# A nanobody against an acidic strand and tail

How does a binder grip a stretch of protein where acidic side chains, which favor water, are interspersed with hydrophobic ones, which favor burial? That is the problem at this site on a nucleotidyl transferase domain-containing protein from Amphimedon queenslandica, where a strand runs into a tail ending in phenylalanine. All the structures and binding outcomes here are computed, and none comes from an experiment.

Here is the target: MEANRMIGQHSSSFMLDSGTSGQGIKSSAISGDSVVDESTQLSDKVSVKRSMIGRHCVIGEKVKVINSVIMDHVVIGESCTIQNSILCNQVRLEEKATLKDCTVGPRVTINSKAEHKGELLVEDSELDF

And here is the starting nanobody: QVQLQESGGGLVQPGGSLRLSCTASESSVRIKNMGWYRQISGKERELVARINSETGRTDYSDSVKGRFTITRDNTKNTVYLQMNSLKRGDTAVYYCNAVIVENGIKRLIWGQGTQVTVSS

Here is the predicted structure of the unmutated complex.
Amino acid sequence: MEANRMIGQHSSSFMLDSGTSGQGIKSSAISGDSVVDESTQLSDKVSVKRSMIGRHCVIGEKVKVINSVIMDHVVIGESCTIQNSILCNQVRLEEKATLKDCTVGPRVTINSKAEHKGELLVEDSELDF
Amino acid sequence: QVQLQESGGGLVQPGGSLRLSCTASESSVRIKNMGWYRQISGKERELVARINSETGRTDYSDSVKGRFTITRDNTKNTVYLQMNSLKRGDTAVYYCNAVIVENGIKRLIWGQGTQVTVSS
């Protein structure tokens, strides 16, 4: 629970900016049931609900993360939506990608505007039979 | 987007036969393998049969060996499951899956499932 207080929706001392009425409105929202590592960079208008975001991630503007686990060193381009998904270490999502009910293996890059639902996505050397 | 379309499920008496089919909706994707899994009520989804689309190698669960046969038609991206000598224990929802490759990424995708009921 302490990590939520460091970044979460109530980290007002941590998330203090010039304020909405002062022209700069805090536009990122982290729910109290979410954990975001302090080393991770969140851009404007990011929404994080019921999710865990690990170390050294970079989260672009307008990204929504819902009921998801994002591991370490993940880069998410602007306007992505991640729901009910797991993103492993070093995953990269290009802008405007949408993932629902997916598991993305390490070092995978998801292309711009891609939409995936209910999939496991891994590097080509995986899932051999 | 690639989608799997299943057909062929239904009601059959013990000892009867059914043939399931599953077709991938996109002809341009490379399919590594396709297969059938089933979920018996109250249990986890389990492998039934799978076929490597490139080599033709097959793999069957012990419970279906000798009774079920998986075959493929690569020109139509279709896999078939011939189910003979059906038993009440084969009653389940049968799901098709496929492993496809696109842009260096393997994706495991699933169909919606088709019910097979073995009952007198």

Numbering runs sequentially along each chain rather than by an antibody scheme. We compare each variant with the reference, the best design up to that point.

## CDR3 along the target strand

We begin with R107Y in the binder's third binding loop, CDR3. Arg107 lies against the target's His116 and Leu121 and forms a salt bridge with its Glu119. The variant is expected to be a far weaker binder, and it has no reliable pose. Tyrosine can pack but carries no positive charge, so losing the salt bridge is a plausible cause.

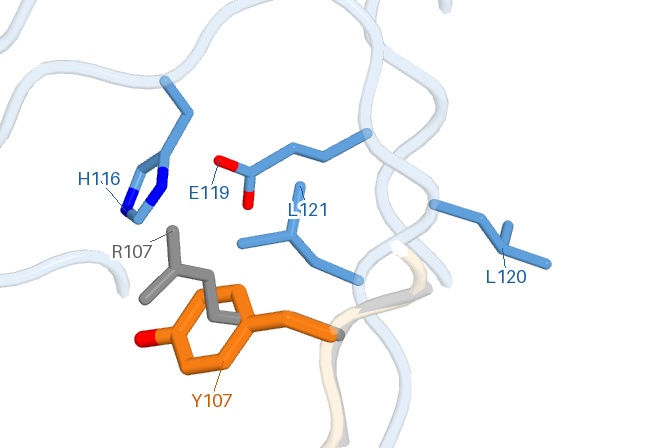
R107Y is overlaid on the reference pose, with the old side chain gray, the new one orange, and target residues His116, Glu119, Leu120 and Leu121 blue. The close-ups each come from a single predicted structure, whose polar contacts are dashed; a bond that most other predictions lack is treated as absent in the text.

Next come D59Y, V101E, G104R and K106P together. The binder's Asp59 rests on target Phe129, while Val101 grazes target Asp124 and Gly104 pairs with that residue's backbone. Binder Lys106 hydrogen-bonds to the target backbone at Val122, Asp124 and Glu126, lies along the tail, and forms a salt bridge with Asp128. We expect a much weaker binder, with no dependable placement. Proline lacks both lysine's charge and its backbone NH, making it a suspect, though the substitutions are not separated here.

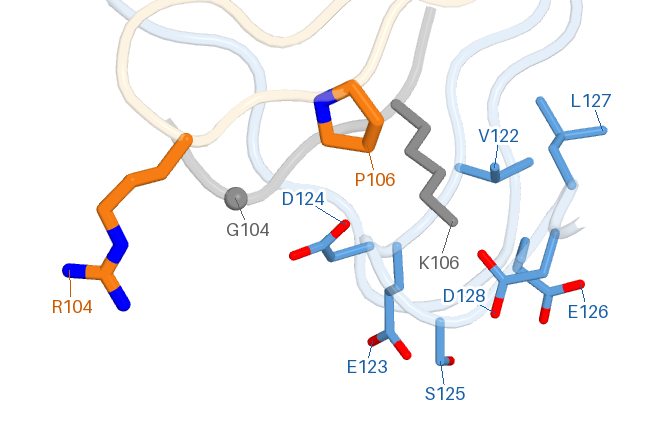
K106P and G104R are overlaid on the reference pose beside target residues Val122 through Asp128.

K106W alone replaces that same lysine, which links the target's strand and tail. This too is expected to bind far more weakly, and its position is uncertain. Tryptophan retains the backbone NH, which suggests that lysine's slender, charged side chain matters in itself.

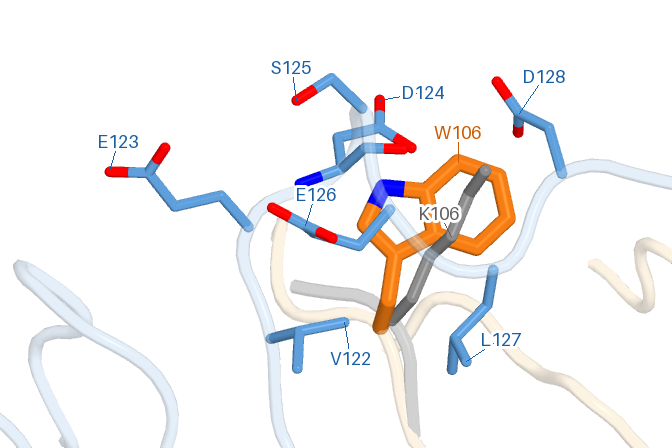
K106W is overlaid on the reference pose beside target residues Val122 through Asp128.

## CDR2 and the terminal phenylalanine

Now we combine R50D, N52M, V101Y and I109H. The binder's Arg50 and Asn52 both contact target Phe129, with Asn52 hydrogen-bonding to its backbone. Val101 brushes target Asp124, and Ile109 leans on target Glu119. The prediction is a far weaker binder without a clear pose. Putting an acid beside an acidic tail may contribute, but any of the four could be responsible.

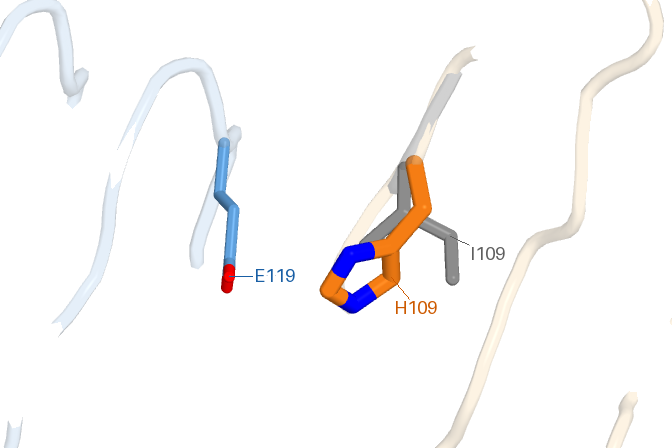
I109H is overlaid on the reference pose next to target Glu119.

E54D shortens a CDR2 side chain that has no lasting contact with the target. This variant is expected to be a stronger binder and becomes the reference. Asp54 makes no steady contact either, so the contacts do not explain the gain.

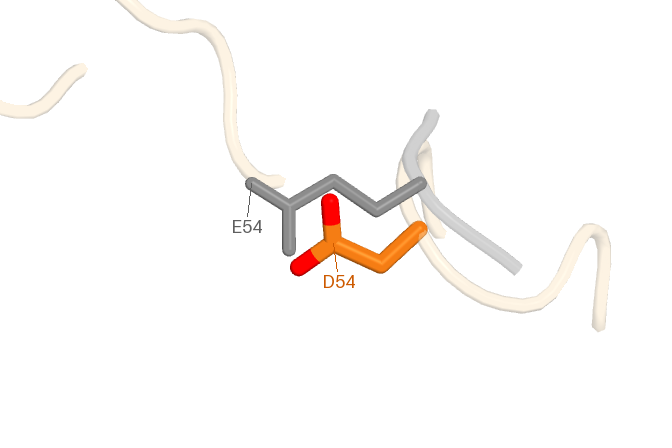
E54D is shown with no target residue near enough to draw.

What about R57L with D59Y? In this reference, binder Arg57 only skims target Phe129, while Asp59 sits against it. The pair is expected to bind much more weakly, and no trustworthy complex emerges. Perhaps the chain's end needs polar neighbors despite its hydrophobic ring.

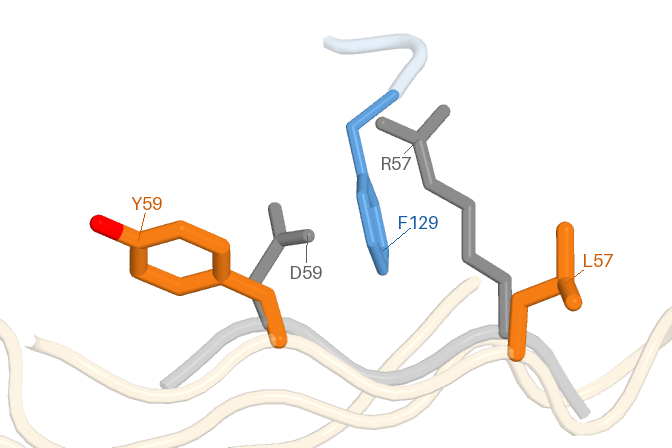
D59Y and R57L are overlaid on the reference pose around target Phe129.

R50G removes a binder side chain that presses against target Phe129. A far weaker binder is predicted, with no settled pose. Arginine probably supplies both a surface for the ring and a favorable charge near the tail, and glycine offers neither.

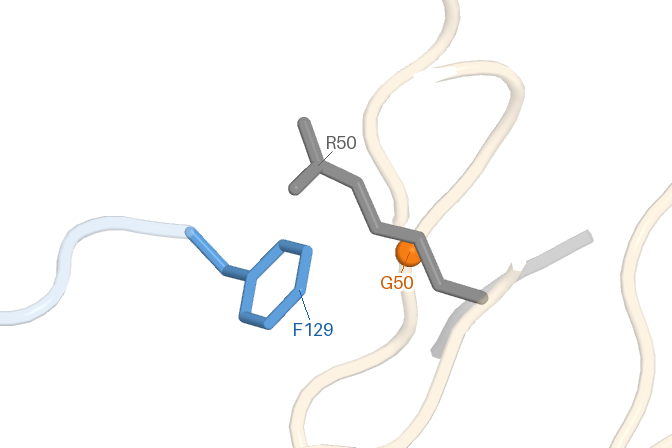
R50G is shown beside target Phe129.

One position along, I51P replaces an isoleucine that hardly reaches target Phe129. Expected binding falls sharply, and the variant cannot be placed reliably. So slight a contact explains little; proline may instead distort the backbone that positions binder Arg50 and Asn52.

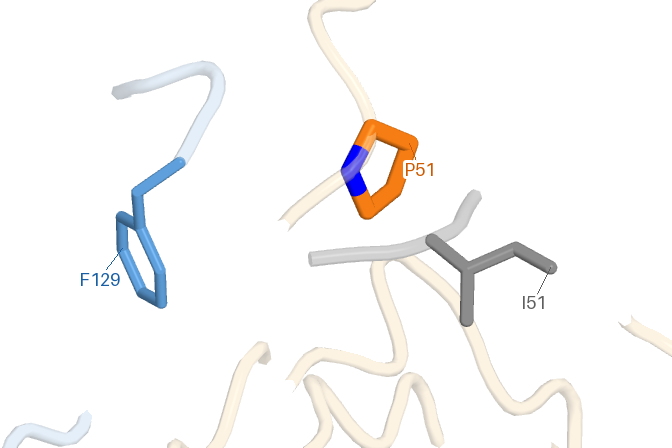
I51P is shown near target Phe129.

## Where the loops meet strand and tail

The next variant carries R50K, D59Y, V101K and L108M. The binder's Arg50 and Asp59 contact target Phe129, Val101 grazes target Asp124, and Leu108 meets target Leu120 through both backbone and side chain. It is expected to be a far weaker binder, with no convincing pose. Every variant containing D59Y has fared badly, but that substitution never appears alone, so we cannot assign blame.

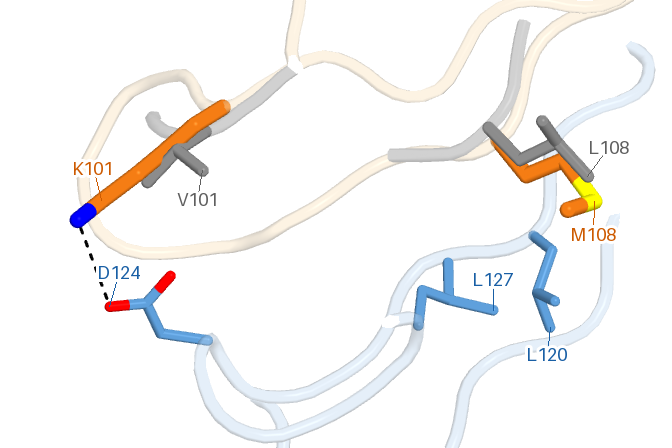
L108M and V101K are shown with target Leu120, Asp124 and Leu127.

Now take G104R by itself, at the glycine whose backbone hydrogen-bonds to target Asp124. We expect a stronger binder, and the substitution joins E54D in the reference. Arg104 keeps the backbone bond. No new salt bridge appears, although general attraction to the acidic tail could help. The earlier combination containing G104R therefore probably suffers from its other substitutions.

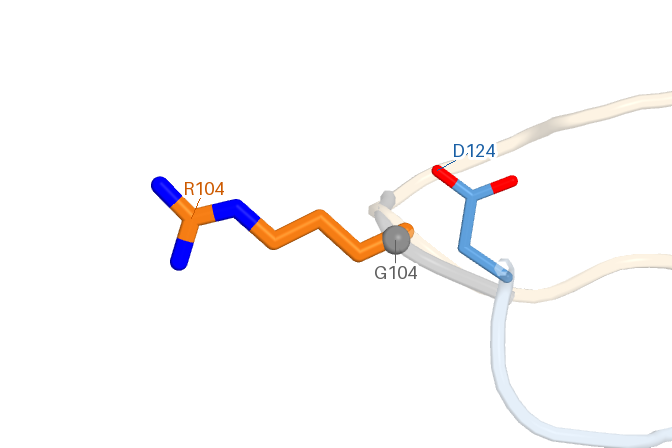
G104R is shown beside target Asp124.

R57E and R107L replace two binder arginines. Arg57 now rests on target Phe129, and Arg107 engages the target's His116, Leu121 and Glu119. This variant is expected to be a much weaker binder, and its pose is unresolved. Shifting charge toward negative likely suits this site poorly, in keeping with R107Y.

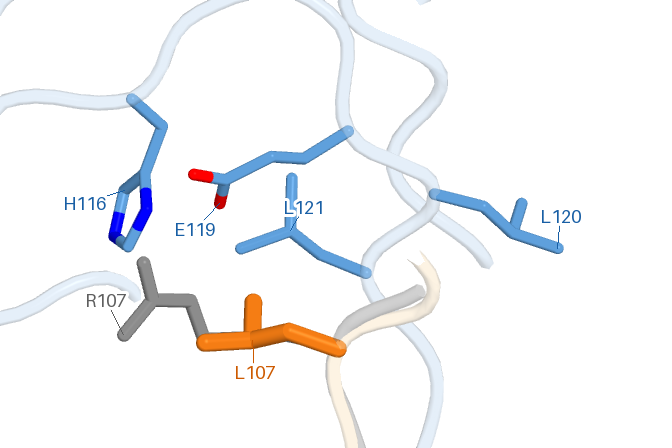
R107L is shown with target His116, Glu119, Leu120 and Leu121.

N52R changes the asparagine that touches target Phe129 and bonds to its backbone. The result is predicted to be a weaker binder. Arg52 preserves both interactions, but CDR3's contacts shift. Binder Val101 gains packing with target Asp124, and Lys106 with target Val122. Meanwhile, binder Val99 loses target Leu127, and Lys106 loses its hydrogen bonds to target Asp124 and Glu126. Those losses may outweigh the gains.

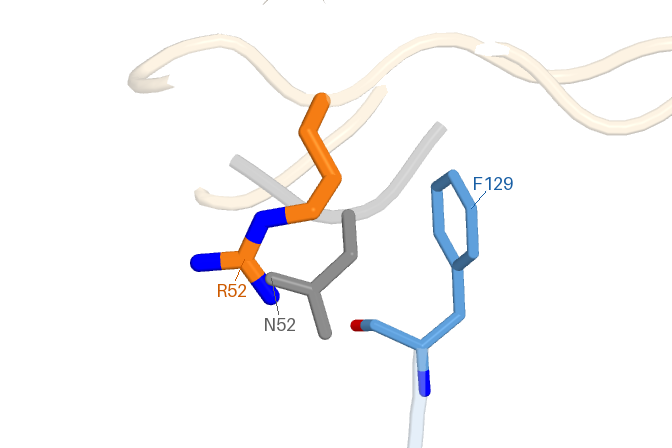
N52R is shown beside target Phe129.

## The rim and the central contacts

Consider R30N with N103G. Arg30, in CDR1, has no stable target contact, and binder Asn103 just reaches target Asn111. The variant is expected to be a stronger binder, so both substitutions enter the reference. Neither new residue holds a contact, and binder Ile105 loses its packing against target Val108. Glycine might ease the CDR3 turn, but the contacts offer no explanation.

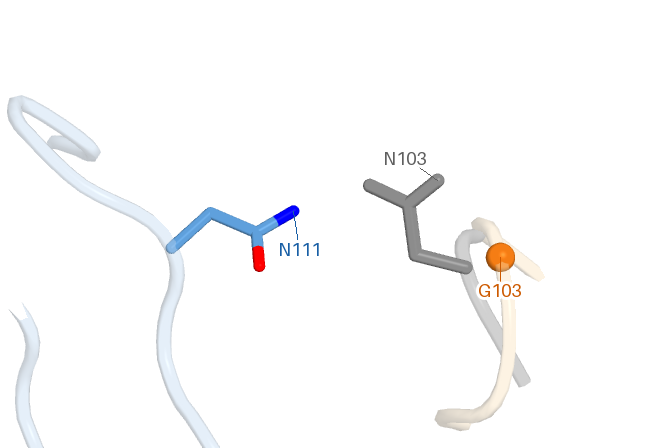
N103G is shown near target Asn111.

On this background we return to N52R, with Asn52 still packed against and bonded to target Phe129. Expected binding is essentially unchanged, and the reference stays. Arg52 makes the same contacts, this time without losses elsewhere, suggesting that its effect depends on the surrounding sequence.

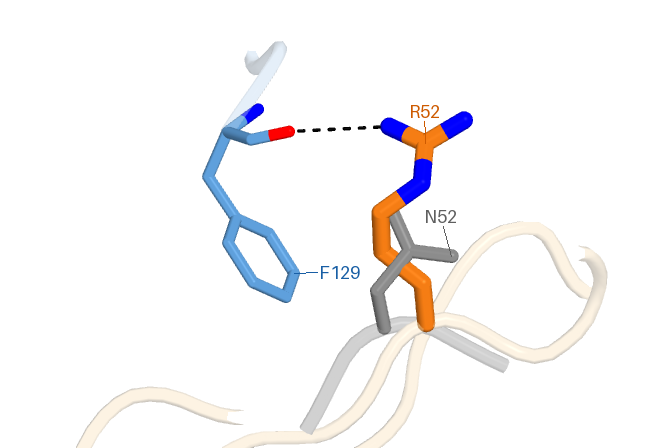
N52R is shown with target Phe129.

Now N52R comes with V29L, V101A and E102D. Binder Asn52 holds target Phe129 as before, Val29 has no steady partner, and Val101 and Glu102 lightly touch target Asp124 and His116, respectively. Together they are expected to make a stronger binder, and all four are kept. Contacts at those positions stay much the same, while binder Gln1 gains packing against target Lys117. Subtle loop adjustments may be responsible, but no single substitution can take the credit.

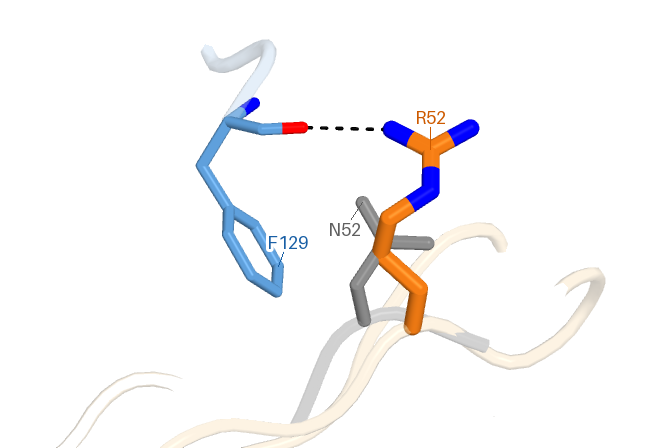
N52R, one of the combined substitutions, is shown beside target Phe129.

L108F enlarges the binder leucine that lies against target Leu120 and pairs with its backbone. A far weaker binder is expected. Phe108 keeps those contacts and also reaches target Val122, but binder Val99 loses target Leu127, and Lys106 loses its hydrogen bond to target Asp124. The larger ring may nudge the tail out of place.

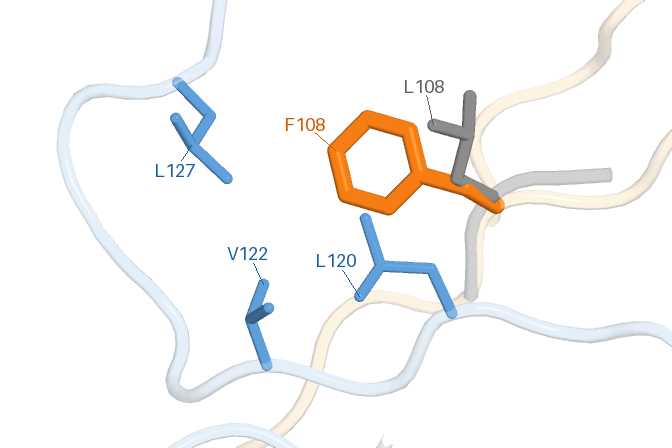
L108F is shown with target Leu120, Val122 and Leu127.

## The whole interface

The best design carries V29L, R30N, N52R, E54D, V101A, E102D, N103G and G104R. It is expected to be a far stronger binder than the starting nanobody, and its interface is modelled with confidence.

Its sequence is: QVQLQESGGGLVQPGGSLRLSCTASESSLNIKNMGWYRQISGKERELVARIRSDTGRTDYSDSVKGRFTITRDNTKNTVYLQMNSLKRGDTAVYYCNAVIADGRIKRLIWGQGTQVTVSS

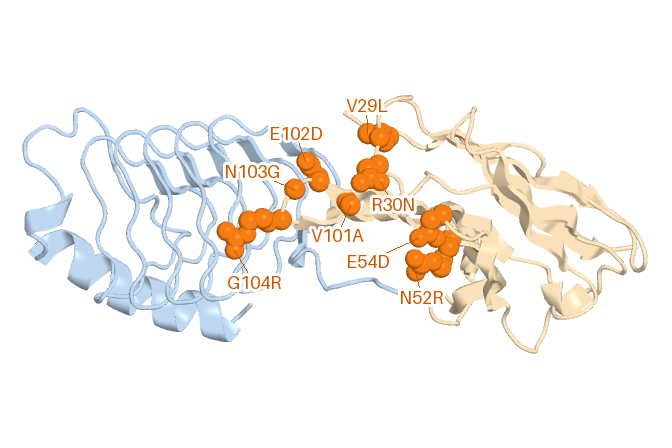
The final complex shows the target in pale blue and the binder in pale orange, with side chains that differ from the start as orange spheres.

So what does this target want? The predictions favor a CDR3 whose backbone at positions 104, 106 and 108 pairs with the target's Asp124, Val122 and Leu120. They favor long, positive side chains on the binder: Lys106 for target Asp128, Arg107 for target Glu119, and arginine over glycine at 104. Leucine suits binder position 108, while Val99 and Ile109 supply packing. Around target Phe129, they favor a polar cradle of binder Asn33, Arg50, Arg57 and Asp59, with asparagine or, depending on context, arginine at 52.

They argue against stripping those positive charges, placing bulky aromatics at 106 or 108, or putting proline within the contacting segments. The predicted gains come with the central contacts preserved, mostly through changes at or beyond the rim.